# A nanobody against a gammaproteobacterial transposase

The target was a transposase from Gammaproteobacteria, possibly a single domain of it: MAQHLTDKDIENIVELLDYWPLDQKLTWELLCNAIELQLEFVPAPTRQTLQKYVRIKNAYDQCKKPKSTRVKSNPTQKLPPSLKIAQTRIEALEVKNARLEKENAMLLEQFVVWQYNAHKYGLSIAKLNEPMSKKSSD

The starting nanobody, numbered sequentially along its chain like the target, was: DVQLVESGGGVVQPGGSLRLSCVASGYDSVLINQGWYRQAPGKEREKVAHIILSGNTEYADSAKGRFTISRDESKNTVYLQMNSLRPEDTAAYYCRAGLVGSSKPYWGQGTLVTVSS

Predicted structure:
Amino acid sequence: MAQHLTDKDIENIVELLDYWPLDQKLTWELLCNAIELQLEFVPAPTRQTLQKYVRIKNAYDQCKKPKSTRVKSNPTQKLPPSLKIAQTRIEALEVKNARLEKENAMLLEQFVVWQYNAHKYGLSIAKLNEPMSKKSSD
Amino acid sequence: DVQLVESGGGVVQPGGSLRLSCVASGYDSVLINQGWYRQAPGKEREKVAHIILSGNTEYADSAKGRFTISRDESKNTVYLQMNSLRPEDTAAYYCRAGLVGSSKPYWGQGTLVTVSS
């Protein structure tokens, strides 16, 4: 079902973007084709659906304009095939790590804001740490 | 080009087990999706299972609980462990791979699995 993406769907799509070849053009249309053919996600989600997910959008933007040299630390083209495969995996892992670090930093920043507002409006740390109730309201 | 070589097929009695292997070679990028399809005589080819580079797996309903897909990256090999085999599992089993940056999937030549008494 392509109307709503599961967390697993998002993870797979983001990973496809993290491994996108540096020498290949990326467009939303090419991504949709790759999702269908390479991930066996049939039918592929629409561009509009993909763009609704922040993680996918961020991965796409990071891949579309890799102006940062962080993503490509050593683009050596004289490596044997086995070493070239390893280099590709290392580069993709570095892209993924950078993305996850950014996501973690954003979450921590939001958490700090929530802690500040909780304190400002009188909500104690003990209250914040209370276990979640399974009961609905009432 | 990606080359996929299946092995491990054979004849087994109902209730038995087989482990299929698919060795991948001939590429200088990354296989994002590796999996197994099967085709019984006179039937359409159907998906059995796949594993994504992330580790996420997907199984056809007919395979859930009986088949397990796994990957050994050190050997560039994907396995399909098939347990509790039934006569309706009789088919040619094909390895399939998606290579990042490729416009087409890659297929192996297939390995035959026969489940009969």

None of these binders was made or assayed, and every structure and binding effect described is a prediction.

## CDR1 and the target helix bearing K84 and I85

The first candidate changed D to M at position 28, in CDR1, and its predicted affinity was compromised. The binder's D28 had rested against the target's K84 and formed a salt bridge with it. Methionine has no charge to offer a lysine, which may have contributed, but the complex was modelled too uncertainly to show where the new side chain went.

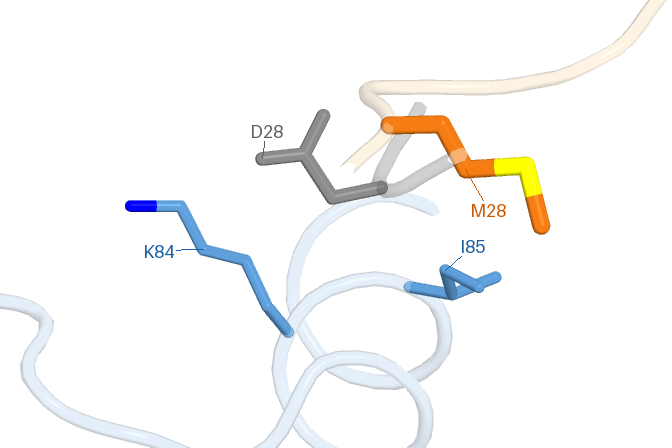
D to M at position 28 beside the target's K84 and I85, with the old side chain gray, the new one orange and target residues blue. Dashes in these pictures mark polar contacts in a single prediction; the description keeps to bonds found in a majority of the models.

Predicted binding strength for the candidate with S to L at position 29 seemed lower than for the running best, still the starting design. The binder's S29 had only grazed the target's I85. Leucine might suit such a hydrophobic neighbor, yet no reliable binding arrangement emerged. Its bulk may have been hard to accommodate in the loop.

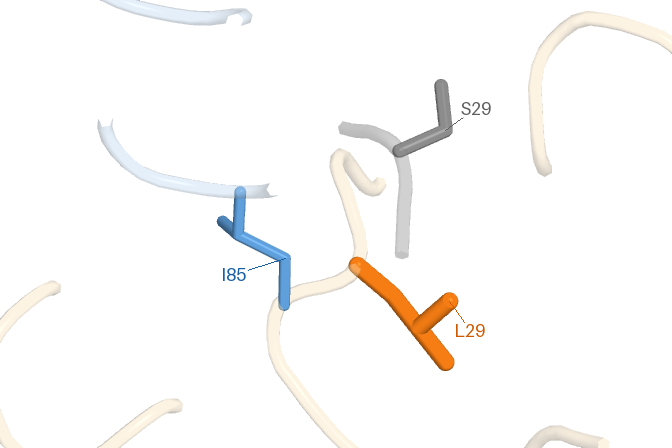
S to L at position 29, laid onto the earlier design's pose, with the target's I85.

## CDR2 and the target surface around N12

The next candidate carried G to S at position 55, in CDR2, and its computed binding was stronger than that of the running best. Neither residue touched the target consistently. Next door, however, the binder's S54 gained a hydrogen bond to the target's E15. Serine allows fewer backbone conformations than glycine, so it may have steadied the loop.

The gain came although the binder's I32 lost contact with the target's E15 and L16, its Y37 stopped packing against E40, and its R71 approached the like-charged R89. S55 was carried forward.

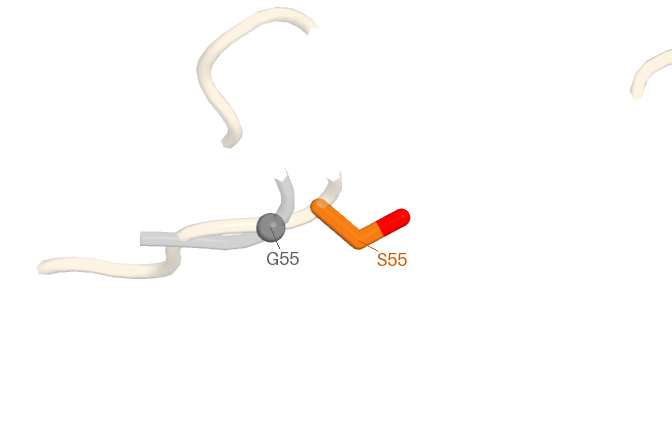
G to S at position 55, with no target residue near enough to be drawn.

Changing I to T at position 52, when compared with the new running best, produced looser predicted binding. The binder's I52 had lain against the target's N12, whereas the threonine candidate could not be placed with confidence. Threonine keeps the branched shape of isoleucine but is smaller and more polar, so it probably offered too little nonpolar surface.

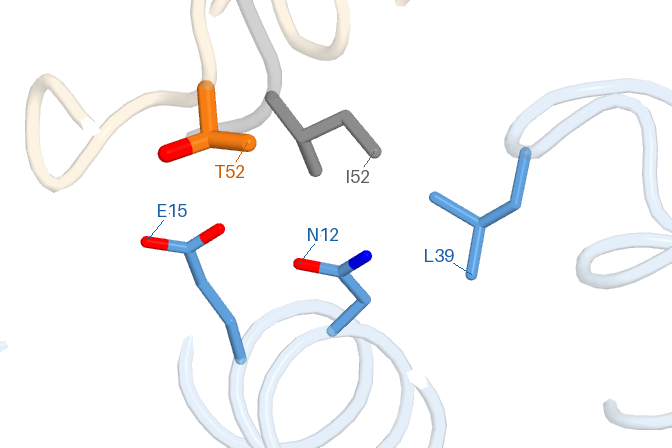
I to T at position 52, with the target's N12, E15 and L39.

## CDR1 opposite K84 and E40

With D to F at position 28, predicted binding suffered. In the running best, the binder's D28 touched the target's P81 and K84 and paired with the lysine's charge. An aromatic ring can lie against proline or the hydrocarbon stem of lysine, but it cannot form a salt bridge. No dependable pose was found, which left the cause unsettled.

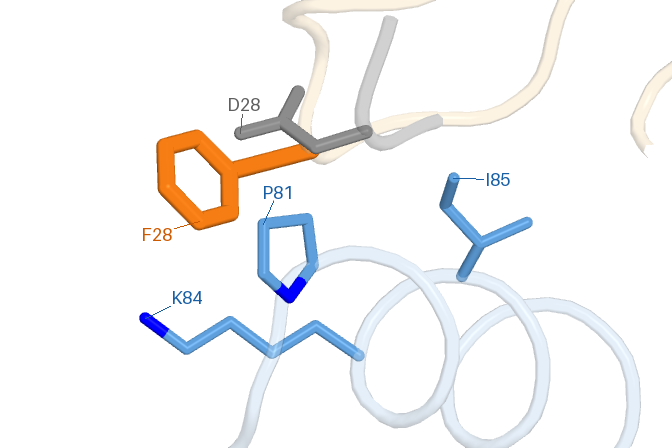
D to F at position 28, with the target's P81, K84 and I85.

A change of N to G at position 33, also in CDR1, appeared detrimental to binding in the prediction. The binder's N33 had both packed against and hydrogen-bonded to the target's E40, its amide being a natural donor to a carboxylate. Glycine removed that side chain and may also have loosened the backbone. The resulting complex was too uncertain for its contacts to be read.

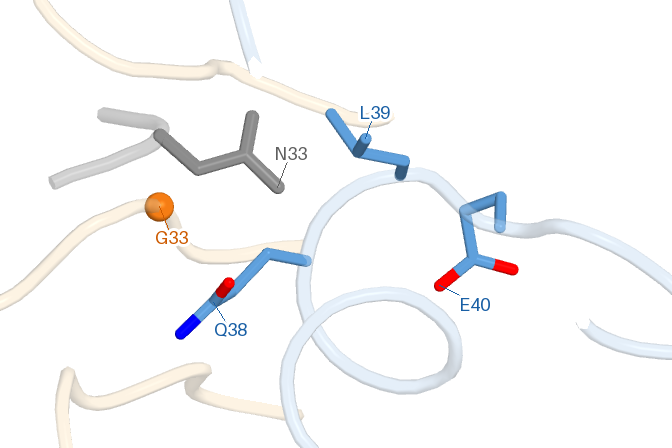
N to G at position 33, with the target's Q38, L39 and E40.

## CDR2 and CDR3 around Q38

Introduced into the binder, I to L at position 52 gave a predicted affinity that was compromised. The leucine met the target's Q38 instead of N12, and the whole nanobody shifted. New contacts joined the binder's I32 to the target's L16, N33 to the backbone of L37, and V100 to W20, while the binder's D28 lost P81 and K84, salt bridge included. Leucine matches isoleucine in size but branches farther from the backbone, and in this design that difference seemed enough to favor a poorer placement.

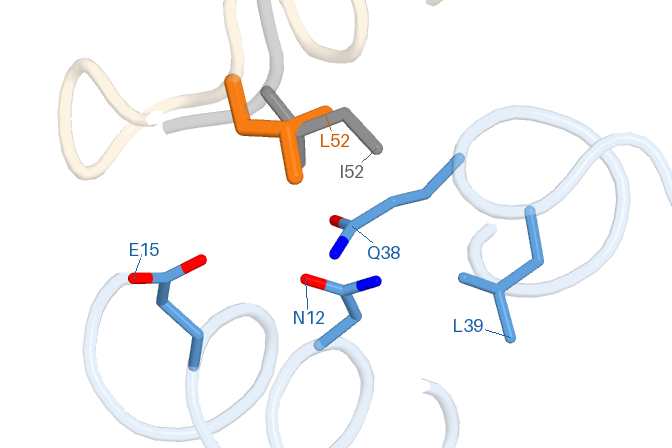
I to L at position 52, with the target's N12, E15, Q38 and L39.

For the candidate with G to V at position 98, in CDR3, modelled binding strength seemed higher than for the running best. Glycine had made no lasting contact, whereas valine packed against the target's Q38. Glutamine has a hydrocarbon stem beneath its polar tip, and a compact nonpolar group can make use of such a surface.

Elsewhere, the binder's H50 gained a hydrogen bond to the target's E40, its I52 reached L39, and its R71 no longer lay close to R89. Valine may therefore have both filled a gap and settled the surrounding interface. V98 joined S55 in the running best.

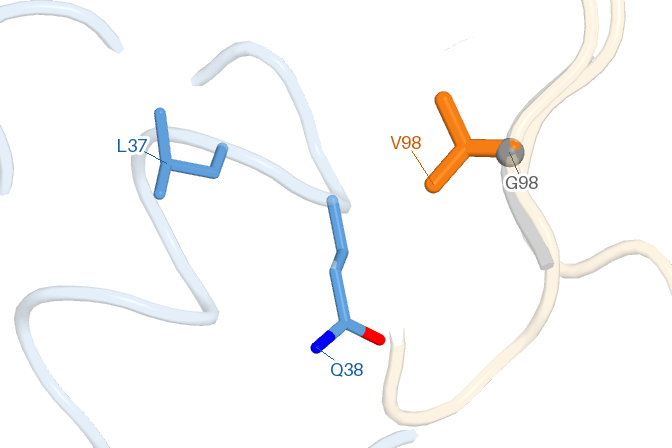
G to V at position 98, with the target's L37 and Q38.

## CDR1 beside P81

D to F at position 28 was then assessed in the design containing V98, and its predicted binding was on par with that of the running best. The binder gave up the aspartate's contacts with the target's P81 and K84, including the salt bridge. In exchange, F28 lay against the target's I85, and the binder's Y27 reached P81.

Nonpolar packing apparently compensated for the lost charge pair. The same change had been unfavorable before V98, which suggested that its effect depended on how the rest of the nanobody was seated. D28 was retained.

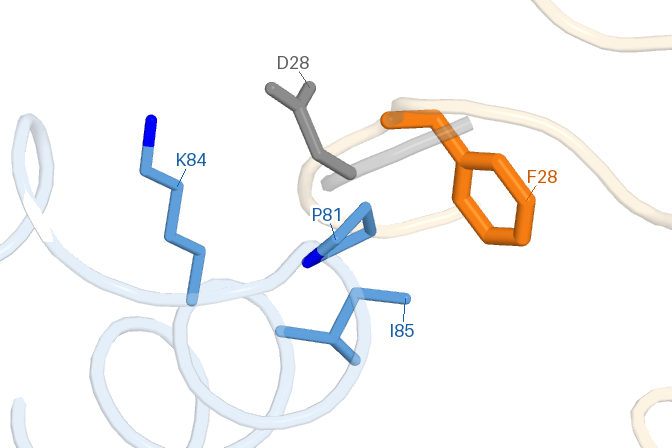
D to F at position 28 in the V98 design, with the target's P81, K84 and I85.

## CDR2 along E11, N12 and E15

Changing S to N at position 54 produced tighter predicted binding than the running best. The binder's S54 had hydrogen-bonded to the target's N12 and, through its own backbone, to E15. Asparagine kept these bonds, added one to the backbone of the target's E11, and packed against E15.

Its longer side chain, able both to donate and to accept hydrogen bonds, seemed well matched to this polar stretch of helix. The binder's N56 stopped packing against N12, evidently an affordable loss. N54 was carried forward with S55 and V98.

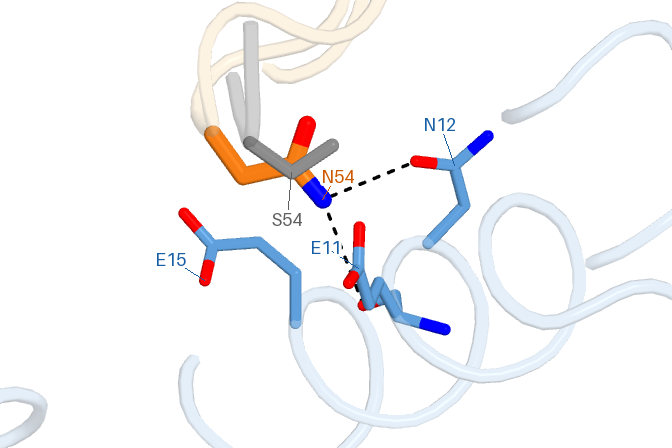
S to N at position 54, with the target's E11, N12 and E15.

## CDR3 and CDR1 beside Q38, P81 and I85

With L to I at position 99, in CDR3, predicted binding was essentially unaffected. Both residues merely brushed the target's Q38. Moving the branch point of a side chain so little engaged probably altered almost nothing at the interface, and L99 stayed.

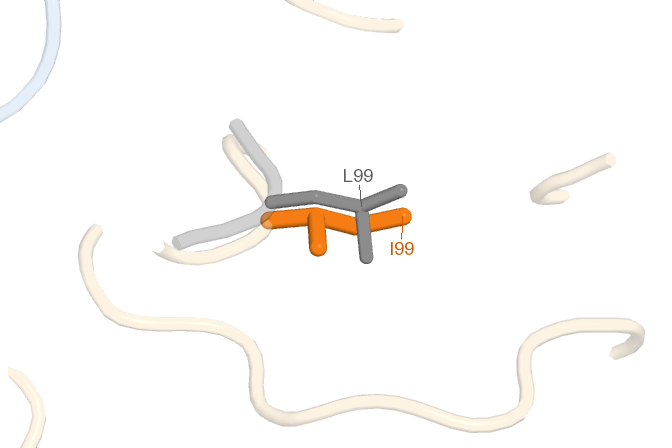
L to I at position 99, with no target residue near enough to be drawn.

A change of D to I at position 28 appeared severely detrimental to modelled binding. In this running best, the binder's D28 touched the target's P81 and K84, though no longer with a salt bridge. Isoleucine kept only P81. The binder's N33 gained packing against the target's E40, but its N54 lost the hydrogen bonds to E11, N12 and E15.

The damage thus reached CDR2. A side chain branched close to the backbone may have reshaped CDR1 and disturbed the nanobody's seating. Loss of charge alone was an unlikely explanation, since phenylalanine had been tolerated in the preceding running best.

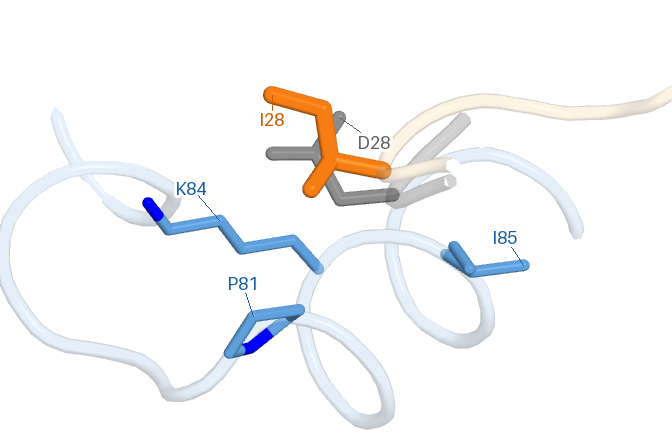
D to I at position 28, with the target's P81, K84 and I85.

Introduced into the binder, S to T at position 29 gave a predicted affinity that was conserved. Serine had skimmed the target's I85, and threonine skimmed both I85 and T88 without packing firmly on either. A small hydroxyl-bearing residue seemed acceptable where leucine had fared badly in the starting design, but the extra methyl group brought no clear benefit. S29 remained.

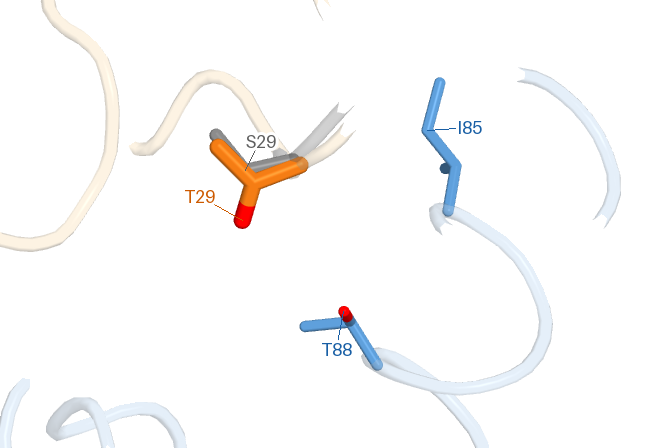
S to T at position 29, with the target's I85 and T88.

## CDR3 and CDR2 across Q24, E40 and L39

Predicted binding strength for the candidate with G to Y at position 101, in CDR3, seemed far lower than for the running best. The backbone of the binder's G101 had hydrogen-bonded to the target's Q24 and Q38. Tyrosine lost those bonds and lay against the target's P21 instead.

The binder's I32 gained contact with the target's Y19 and Q38, and its H50 with E40, but N54 again lost its bonds to E11, N12 and E15. Glycine probably let the loop approach closely, whereas the large ring displaced it, and the added packing did not make up for the lost hydrogen bonds.

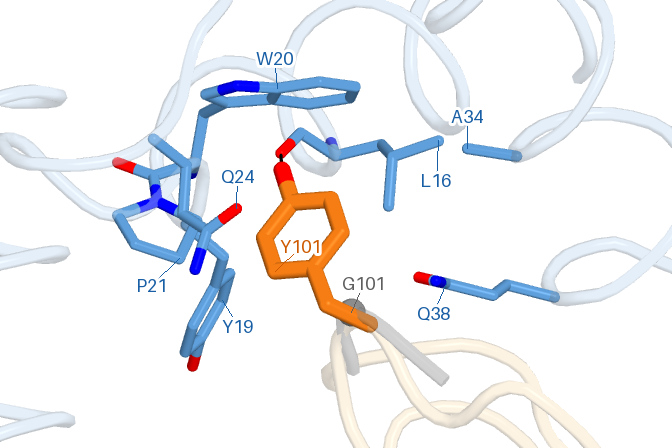
G to Y at position 101, with target residues including Y19, P21, Q24 and Q38.

The candidate with H to F at position 50, in CDR2, had computed binding much weaker than that of the running best. The binder's H50 had hydrogen-bonded to the target's E40. Phenylalanine still touched that glutamate but had no ring nitrogen with which to bond, which likely left the carboxylate less well satisfied.

The binder's N54 also lost its backbone bond to the target's E15, and N56 lost its packing against K8. Gains between the binder's I32 and Q38, and between its K47 and the backbone of E40, were not enough.

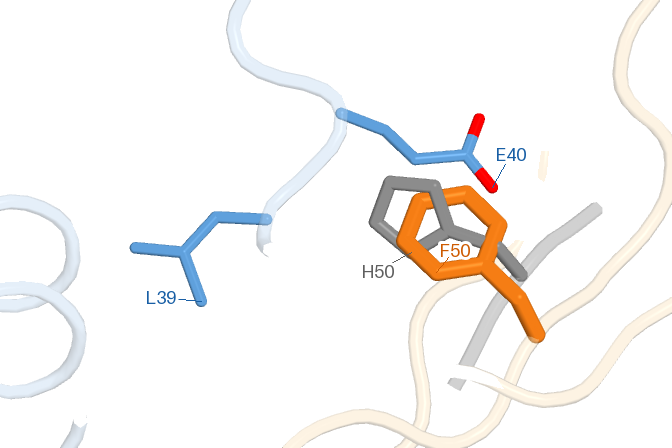
H to F at position 50, with the target's L39 and E40.

Changing I to L at position 52, now alongside V98 and N54, produced predicted binding about equivalent to that of the running best. Leucine packed against the target's N12 and L39 just as isoleucine had, although the binder's N54 lost its bond to the backbone of E11. The earlier shift did not recur, perhaps because V98 and N54 held the nanobody more securely. I52 was kept.

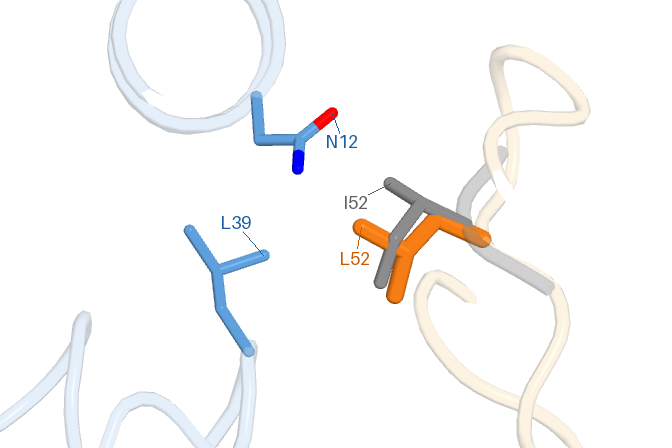
I to L at position 52 in the design with V98 and N54, with the target's N12 and L39.

## The interface as a whole

The best design overall combined S to N at position 54, G to S at position 55 and G to V at position 98. It was predicted to bind far better than the starting nanobody, with an interface modelled at moderate confidence.

Its sequence was: DVQLVESGGGVVQPGGSLRLSCVASGYDSVLINQGWYRQAPGKEREKVAHIILNSNTEYADSAKGRFTISRDESKNTVYLQMNSLRPEDTAAYYCRAVLVGSSKPYWGQGTLVTVSS

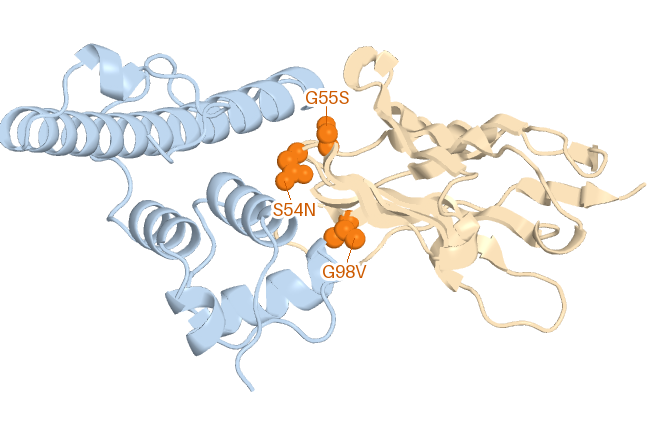
The final complex, with the target pale blue, the binder pale orange and the side chains that differ from the start as orange spheres.

The predictions favored polar partners around the target's E40, supplied by the binder's N33, Y37, H50, K47 and R96. Along the target's K8, E11, N12 and E15, they favored a CDR2 rich in hydrogen bonds, with asparagine at 54, serine at 55, and the unchanged N56 and T57. Nonpolar packing complemented these bonds: isoleucine at 52 against N12 and L39, valine at 98 against Q38, and the unvaried V30, L53 and V100 against Y19. At 101, they favored glycine, whose backbone reached Q24 and Q38.

The predictions argued against removing the hydrogen-bonding side chains at binder positions 33 and 50, and against threonine at 52, leucine at 29 or a large ring at 101. Aspartate was the safest choice at 28, where methionine and especially isoleucine fared poorly. Phenylalanine at 28 and leucine at 52 were tolerated only once other parts of the interface had improved.